The target is a response regulator transcription factor from Desulfosarcina, or possibly one domain of it. The site spans helices and loops, mixing hydrophobic side chains with charged ones, mostly acidic.

Target sequence: MKSILIVDDDANAREALRRTLERAGYTVLQACDGNEAIEWFNNHHPDLVIMDLFMPEKEGLETIFDLKREHKDIKIIAISGGWKVGSQNYLEAALELGADDYIAKPFNSETLMTTINKALSASVS

Starting binder, an 81-residue helical minibinder: SFEERIEEFWEKLIEAFREALREGTEESLERFMRFFLEQLEEIKEAGENEEELEESLEPLLTVGRILMRALRERIRERRRR

Modelled complex:
């Protein structure tokens, strides 16, 4: 069974995403910020991380860079929580720092599942 | 508009980072840093609303720091080859 770590400081958003992913058959782990996300890797090996970029403690882009540097095989999908000028370019920065793909909000379950399946299918690269 | 100028800066920043990352040298990091500082000065001069300016600059400064850190790590990796 594949496991997914959700990193988002919005508890309601995290819970909604958890329910969608569990319904799809994934084991779901949760973190409220980048530091907690990094701590999960001390004891667990998630197959994929979904990272909200706009978090207050450890900035999401920095977390992506740190996770990917230490765990080169982890798959990371970035999502934007912001509506400010530059939000699309923020997602592109995530790719340059190591994210495997991104999803701009708002998104539906189909887009989410397609992106996850694509990332998990790219086992060698 | 000010928003369009911010969007242009983001686009130029990402492209400048890609170029510097491909090169991966101390010289490319210096060029990236100089470009970044020049662009910040232009944005500061263009802004008339102090609150809007701070809201636009904070993410640029944050991302800039992270991108510079990534370039430094690339340079270290190349030195070990």
């Amino acid at each position: 069974m594949k496991s997914i770590l959700i990193v988002d400081d919005d508890a309601n958003a995290r819970e909604a995403l958890r329910r969608t992913l569990e319904r799809a058959g994934y084991t779901v782990l949760q973190a409220c910020d980048g530091n907690e996300a990094i701590e999960w890797f001390n004891n667990h090996h998630p197959d994929l991380v979904i990272m909200d970029l706009f978090m207050p403690e450890k900035e999401g882009l920095e977390t992506i860079f740190d996770l990917k540097r230490e765990h080169k095989d982890i798959k990371i999908i970035a999502i934007s929580g912001g509506w400010k000028v530059g939000s699309q370019n923020y997602l592109e920065a995530a790719l340059e720092l190591g994210a495997d793909d991104y999803i701009a909000k708002p998104f539906n379950s189909e887009t989410l599942m397609t992106t996850i399946n694509k990332a998990l299918s790219a086992s060698v690269s | 508009s000010f928003e369009e100028r911010i969007e242009e800066f983001w686009e130029k920043l990402i492209e400048a980072f890609r170029e510097a990352l491909r090169e991966g040298t101390e010289e490319s990091l210096e060029r990236f840093m100089r470009f970044f500082l020049e662009q910040l000065e232009e944005i500061k001069e263009a802004g008339e609303n102090e609150e809007e300016l701070e809201e636009s600059l904070e993410p640029l400064l944050t991302v800039g720091r992270i991108l510079m850190r990534a370039l430094r790590e690339r340079i270290r990796e190349r030195r070990r080859r």

All structures and binding effects here are computer predictions, not measurements. Each candidate edits the parent, meaning the best binder so far. Residues belong to the binder unless marked as the target's.

## Candidate 1

Problem: Does combining p.Phe17Glu, p.Arg69Lys and p.Ala70Phe improve on the parent?

Solution: No, predicted binding is far poorer. In the parent, Phe17 on helix 1 touches target Glu96, while Arg69 and Ala70 on helix 3 meet target Phe65. The candidate cannot be placed reliably, and no single edit can be blamed.

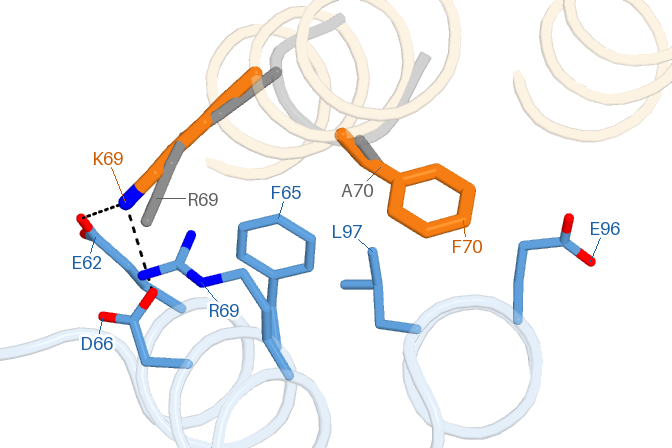
Edits p.Arg69Lys and p.Ala70Phe near target Glu62, Phe65 and Asp66, with old side chains gray, new ones orange and target residues blue. In every panel, a dashed line is a polar contact in that particular model; the text follows the consensus of the predictions, so the two can differ.

## Candidate 2

Problem: Is the p.Val63Met variant worse at binding than the parent?

Solution: Yes, it is predicted to be worse. On helix 3, valine touches target Tyr90; methionine also reaches target Leu61 and Ala93, and Glu55 gains a salt bridge to target Lys84. These added contacts do not explain the loss.

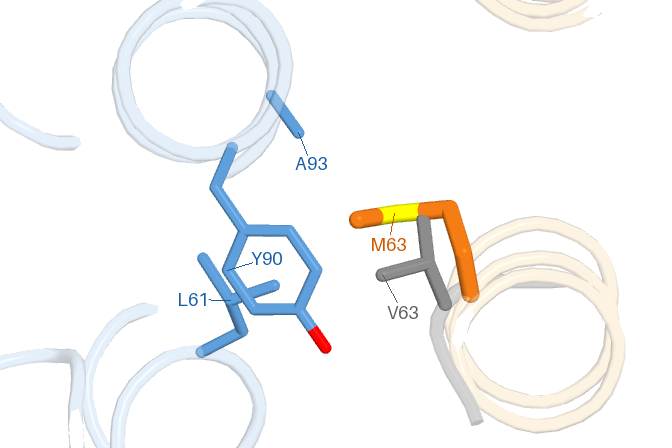
Edit p.Val63Met beside target Leu61, Tyr90 and Ala93.

## Candidate 3

Problem: Where does p.Arg69Leu belong: stronger binder, weaker binder or no change?

Solution: Weaker, by prediction. Arg69 forms salt bridges with target Glu62 and Asp66, despite lying near the like-charged target Arg69. No dependable pose emerges with leucine, probably because it cannot pair with those acids.

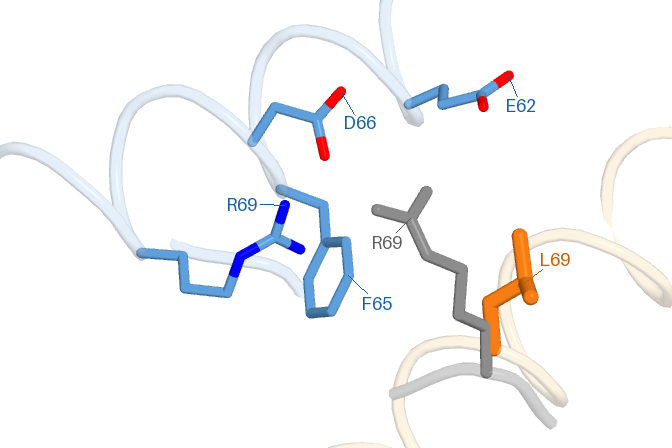
Edit p.Arg69Leu among target Glu62, Phe65, Asp66 and Arg69.

## Candidate 4

Problem: Is the p.Ile66Lys version a better binder than the parent?

Solution: No, it is modelled as much poorer. Ile66 on helix 3 nestles against target Glu59, Leu61, Glu62 and Leu97. Lysine leaves the placement uncertain, plausibly because burying a charge beside leucines is costly.

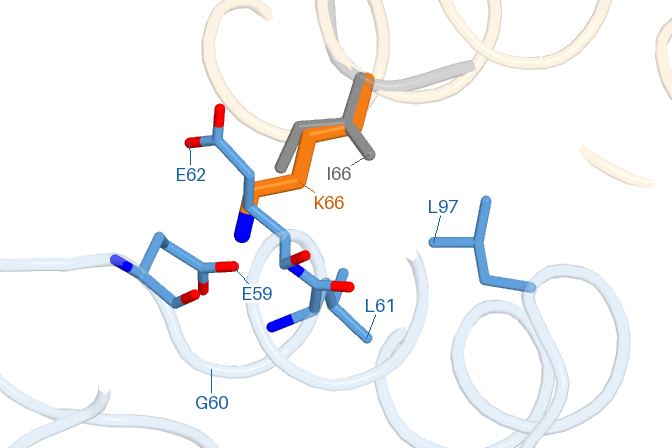
Edit p.Ile66Lys, overlaid on the parent's pose, near target Leu61 and Leu97.

## Candidate 5

Problem: Does p.Arg18Glu with p.Leu67Asn worsen binding?

Solution: Yes, greatly, in the prediction. Arg18 on helix 1 pairs with target Glu96, and Leu67 on helix 3 touches target Leu97. No convincing complex remains; charge repulsion, lost hydrophobic contact or both could be responsible.

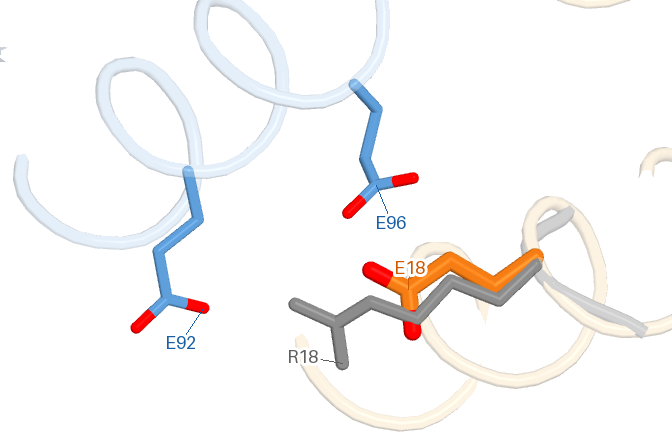
Edit p.Arg18Glu, overlaid on the parent's pose, near target Glu92 and Glu96.

## Candidate 6

Problem: Does p.Val63Asn make binding stronger, weaker or no different?

Solution: Far weaker, as computed. Valine's contact with target Tyr90 gives way to an uncertain pose. Asparagine is similar in size but polar, suggesting that this spot needs a nonpolar surface.

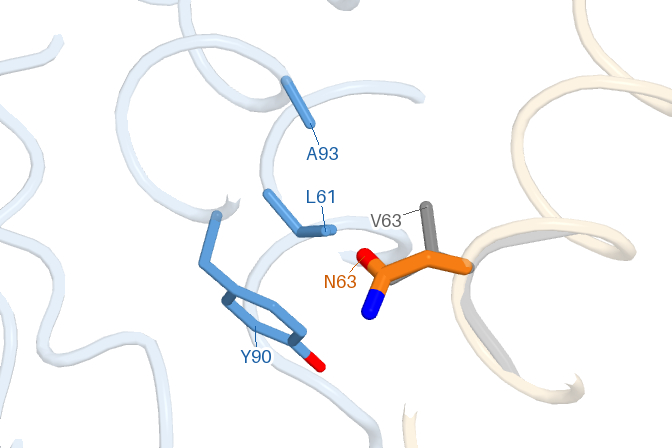
Edit p.Val63Asn, overlaid on the parent's pose, beside target Leu61, Tyr90 and Ala93.

## Candidate 7

Problem: Does p.Ala70Glu give a better binder?

Solution: No, a far poorer one is predicted. Alanine rests against target Phe65, whereas the variant finds no reliable fit. A larger, charged side chain probably sits badly against that ring.

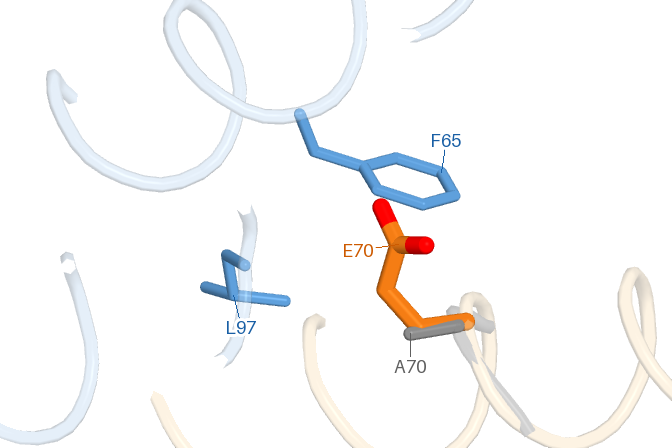
Edit p.Ala70Glu, overlaid on the parent's pose, near target Phe65 and Leu97.

## Candidate 8

Problem: Is the p.Leu21Arg variant worse than the parent?

Solution: No, it is predicted to bind better. Leu21 on helix 1 only grazes target Glu96. Arginine, long and positive, forms a salt bridge with that residue and a hydrogen bond to its backbone, which likely explains the gain. This candidate becomes the parent.

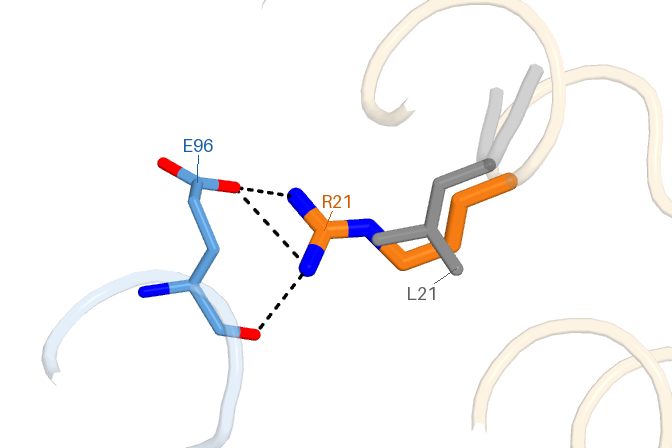
Edit p.Leu21Arg beside target Glu96.

## Candidate 9

Problem: Which bin fits p.Ile14Leu with p.Phe17Leu: stronger, weaker or unchanged?

Solution: Weaker, in the model. On helix 1, position 14 keeps target Ala93 but trades target Glu96 for target Asn89 and Glu92. Position 17 still touches target Glu96. Altered branching or the missing ring may loosen the fit.

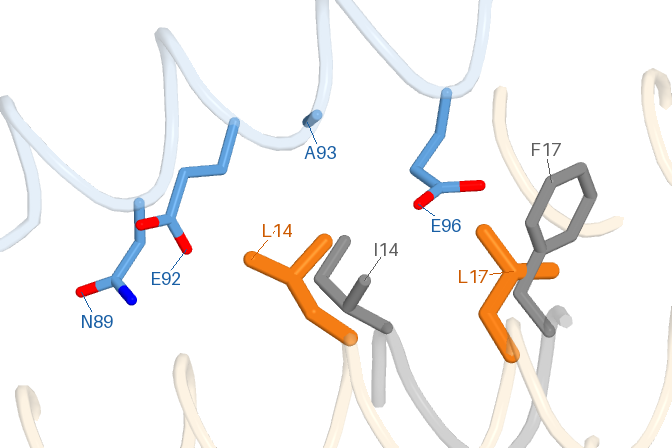
Edits p.Ile14Leu and p.Phe17Leu along target Asn89, Glu92, Ala93 and Glu96.

## Candidate 10

Problem: Does the p.Ile66Phe version outperform the parent?

Solution: No, its expected binding is far poorer. Isoleucine fits against target Leu61, Glu62 and Leu97, while phenylalanine yields no trustworthy pose. Taken with the lysine result, this suggests that shape matters alongside hydrophobicity.

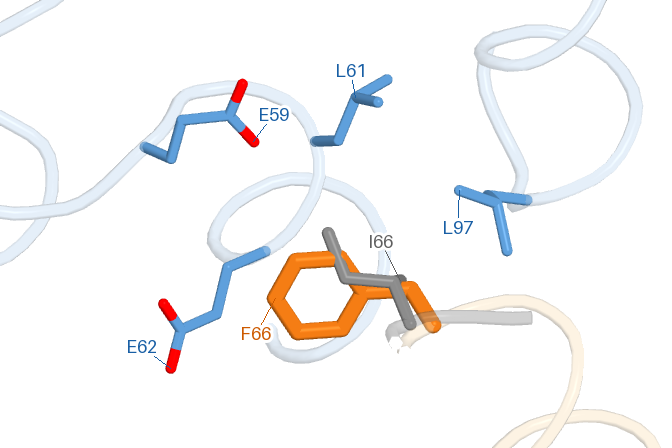
Edit p.Ile66Phe among target Glu59, Leu61, Glu62 and Leu97.

## Candidate 11

Problem: Do p.Trp10Gln, p.Leu37Ala and p.Arg69Lys together make binding worse?

Solution: Yes, predicted binding is worse. Position 10 on helix 1 keeps target Asn89 but loses target Tyr90. Position 37 on helix 2 has no lasting target contact either way, and Lys69 preserves arginine's salt bridges. The lost aromatic contact may matter, but the edits are not separated.

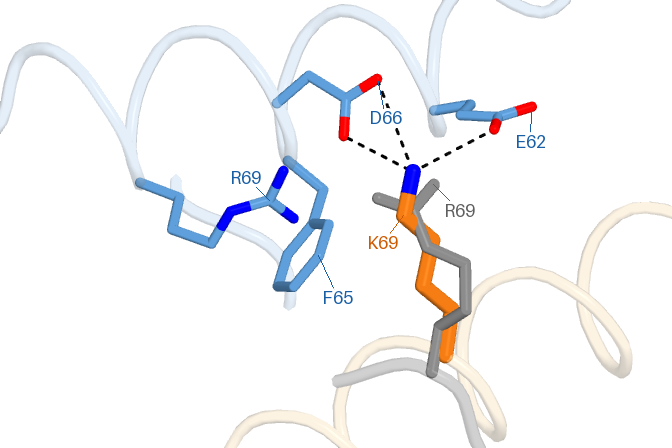
Edit p.Arg69Lys among target Glu62, Phe65, Asp66 and Arg69.

## Candidate 12

Problem: With p.Glu11Gln and p.Glu73Gln, is the binder stronger, weaker or unchanged?

Solution: Weaker, by computation. Position 11 on helix 1 loses its faint touch on target Asn89. Position 73 on helix 3 keeps target Phe65 but loses target Arg69, perhaps because its negative charge is gone. Glu3 also leaves target Val85.

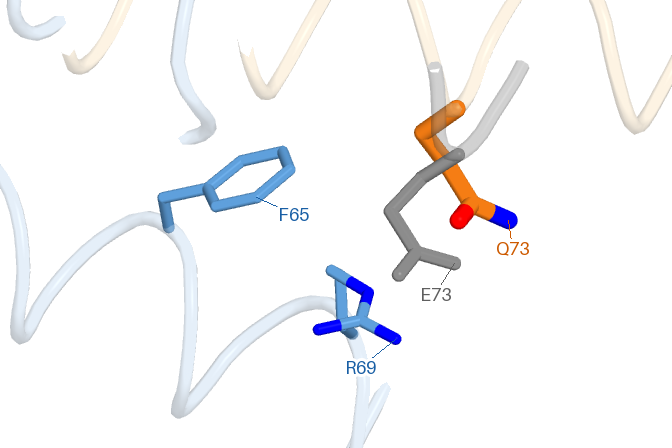
Edit p.Glu73Gln beside target Phe65 and Arg69.

## Candidate 13

Problem: Is the p.Trp10His version the better binder?

Solution: No, it is predicted to be poorer. Tryptophan lies against target Asn89 and Tyr90; the smaller histidine keeps only the former, apparently gaining nothing in compensation.

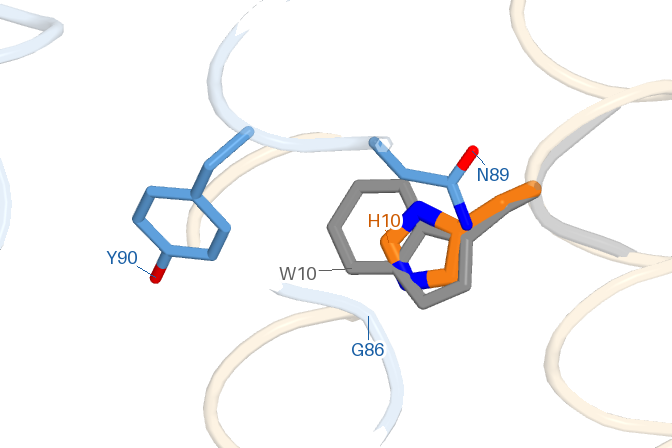
Edit p.Trp10His near target Gly86, Asn89 and Tyr90.

## Candidate 14

Problem: Is a variant carrying p.Ile6Met, p.Val63Met and p.Ala70Trp worse than the parent?

Solution: Yes, modelled binding is much worse. The original residues touch target Val85, Tyr90 and Phe65, respectively, but the new contacts cannot be resolved. Crowding by tryptophan is plausible, although Met63 is already unfavorable alone in candidate 2.

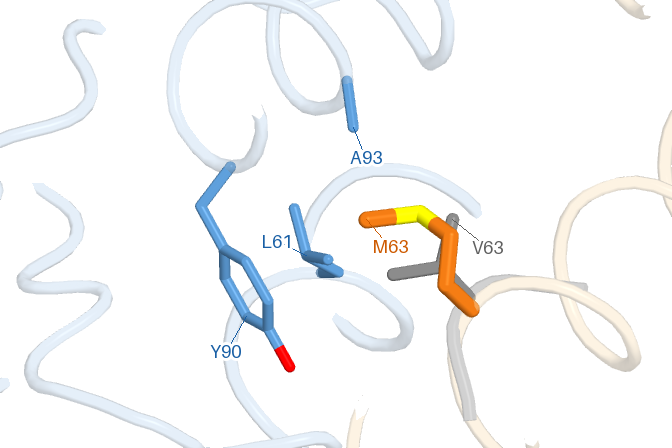
Edit p.Val63Met near target Leu61, Tyr90 and Ala93.

## Candidate 15

Problem: How does p.Arg69Phe sort: stronger, weaker or no change?

Solution: Far weaker, by prediction, with no well-defined pose. Like leucine, phenylalanine cannot form salt bridges with target Glu62 and Asp66, which supports a need for positive charge here.

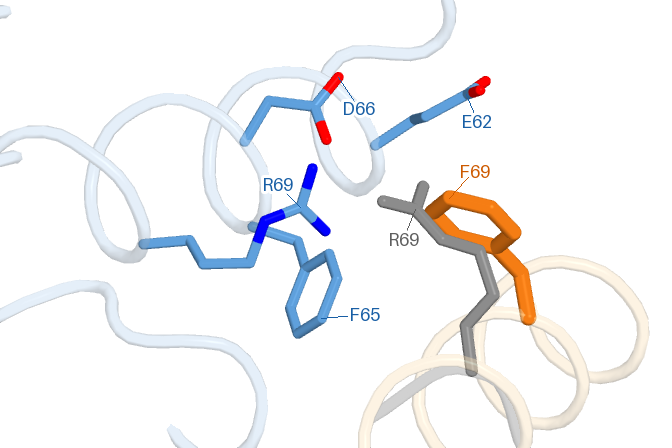
Edit p.Arg69Phe among target Glu62, Phe65, Asp66 and Arg69.

## Candidate 16

Problem: Does p.Trp10Gln with p.Arg74Tyr improve on the parent?

Solution: Yes, it is predicted to bind better. Gln10 gives up target Tyr90, but its amide hydrogen-bonds to target Asn89. Position 74 on helix 3 makes no consistent target contact before or after.

Elsewhere, Arg18 and Glu77 gain salt bridges to target Glu92 and Arg69, respectively. Ile14 shifts from target Ala93 to target Asn89, and binder Arg69 no longer lies near target Arg69. Since Gln10 also appears in the unfavorable candidate 11, neither edit earns sole credit. Both are carried forward.

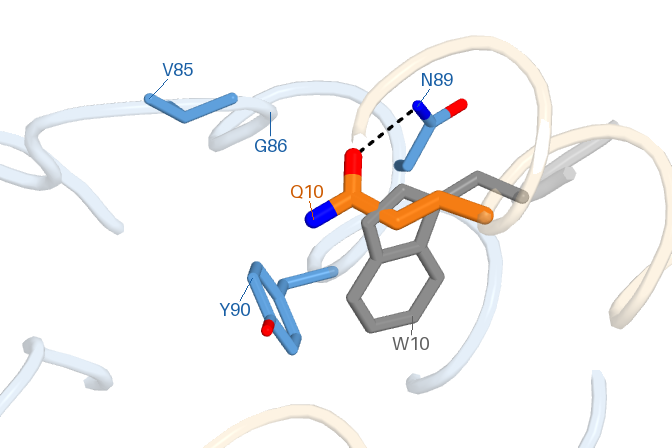
Edit p.Trp10Gln near target Val85, Gly86, Asn89 and Tyr90.

## Candidate 17

Problem: Is binding worse with p.Pro59Met, p.Val63Met and p.Leu67Phe?

Solution: No, it is computed to be better. On helix 3, Pro59 merely brushes target Trp83 and Tyr90, whereas Met59 settles against target Gly86 and Tyr90. Met63 and Phe67 keep target Tyr90 and Leu97, respectively, and both add target Ala93.

Glu7 trades target Val85 for a backbone hydrogen bond with target Asn89, Gln10 bonds to the backbone of target Gly86, and Ile14 reaches target Glu96. Arg18 loses target Glu92, and Glu73 loses target Arg69. The larger side chains may form a better hydrophobic patch together, despite Met63's result alone. All three enter the parent.

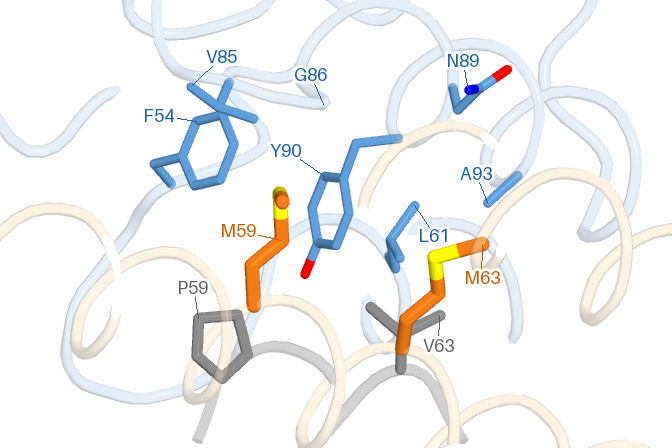
Edits p.Pro59Met and p.Val63Met near target Gly86, Tyr90 and Ala93.

## Candidate 18

Problem: Do p.Phe17Tyr, p.Arg65Phe and p.Ala70Asp leave binding stronger, weaker or unchanged?

Solution: Far weaker, in the prediction, and the pose changes. Positions 17 and 70 lose target Glu96 and Phe65, respectively. Position 65 on helix 3 exchanges its salt bridge with target Glu62 for contacts with target Asn89, Glu92 and Ala93. Losing that bridge or charging position 70 may dislodge the binder.

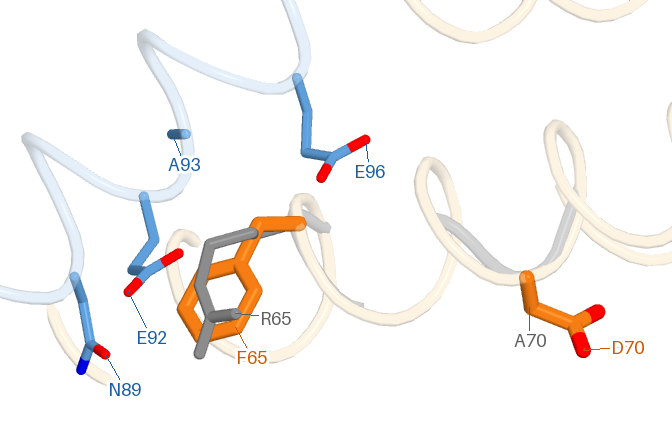
Edits p.Arg65Phe and p.Ala70Asp, with the parent overlaid on the new pose, and target Asn89, Glu92, Ala93 and Glu96.

## What the target wants

Candidate 17 is the best design, predicted to bind far better than the start. It carries p.Trp10Gln, p.Leu21Arg, p.Pro59Met, p.Val63Met, p.Leu67Phe and p.Arg74Tyr.

Final sequence: SFEERIEEFQEKLIEAFREARREGTEESLERFMRFFLEQLEEIKEAGENEEELEESLEMLLTMGRIFMRALREYIRERRRR

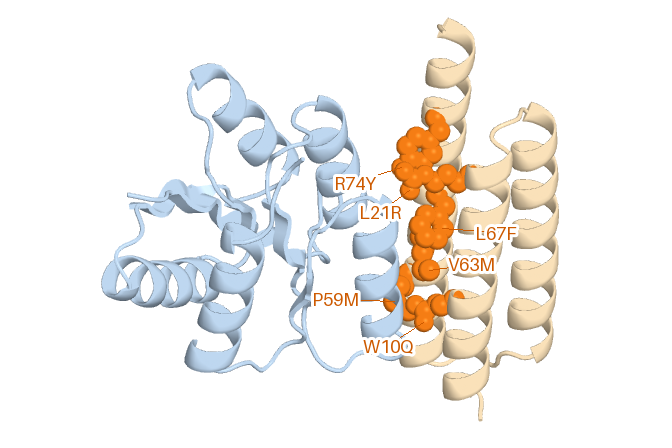
The final complex, with the target pale blue, the binder pale orange and side chains that differ from the start as orange spheres.

The predictions favor a hydrophobic face on helix 3: Ile66 against target Leu61 and Leu97, a small Ala70 against target Phe65, and Met59, Met63 and Phe67 as a set across target Tyr90, Ala93 and Leu97. Around it they favor positive charge, with Arg65 and Arg69 at the acidic patch of target Glu62 and Asp66, and Arg18 and Arg21 at target Glu96. Helix 1 also supplies nonpolar contact through Ile6, Ile14 and Phe17, and hydrogen bonds through Gln10, whose value appears to depend on context.

They argue against asparagine at 63, lysine or phenylalanine at 66, hydrophobic replacements at 69, and negative charge, or possibly bulk, at 70.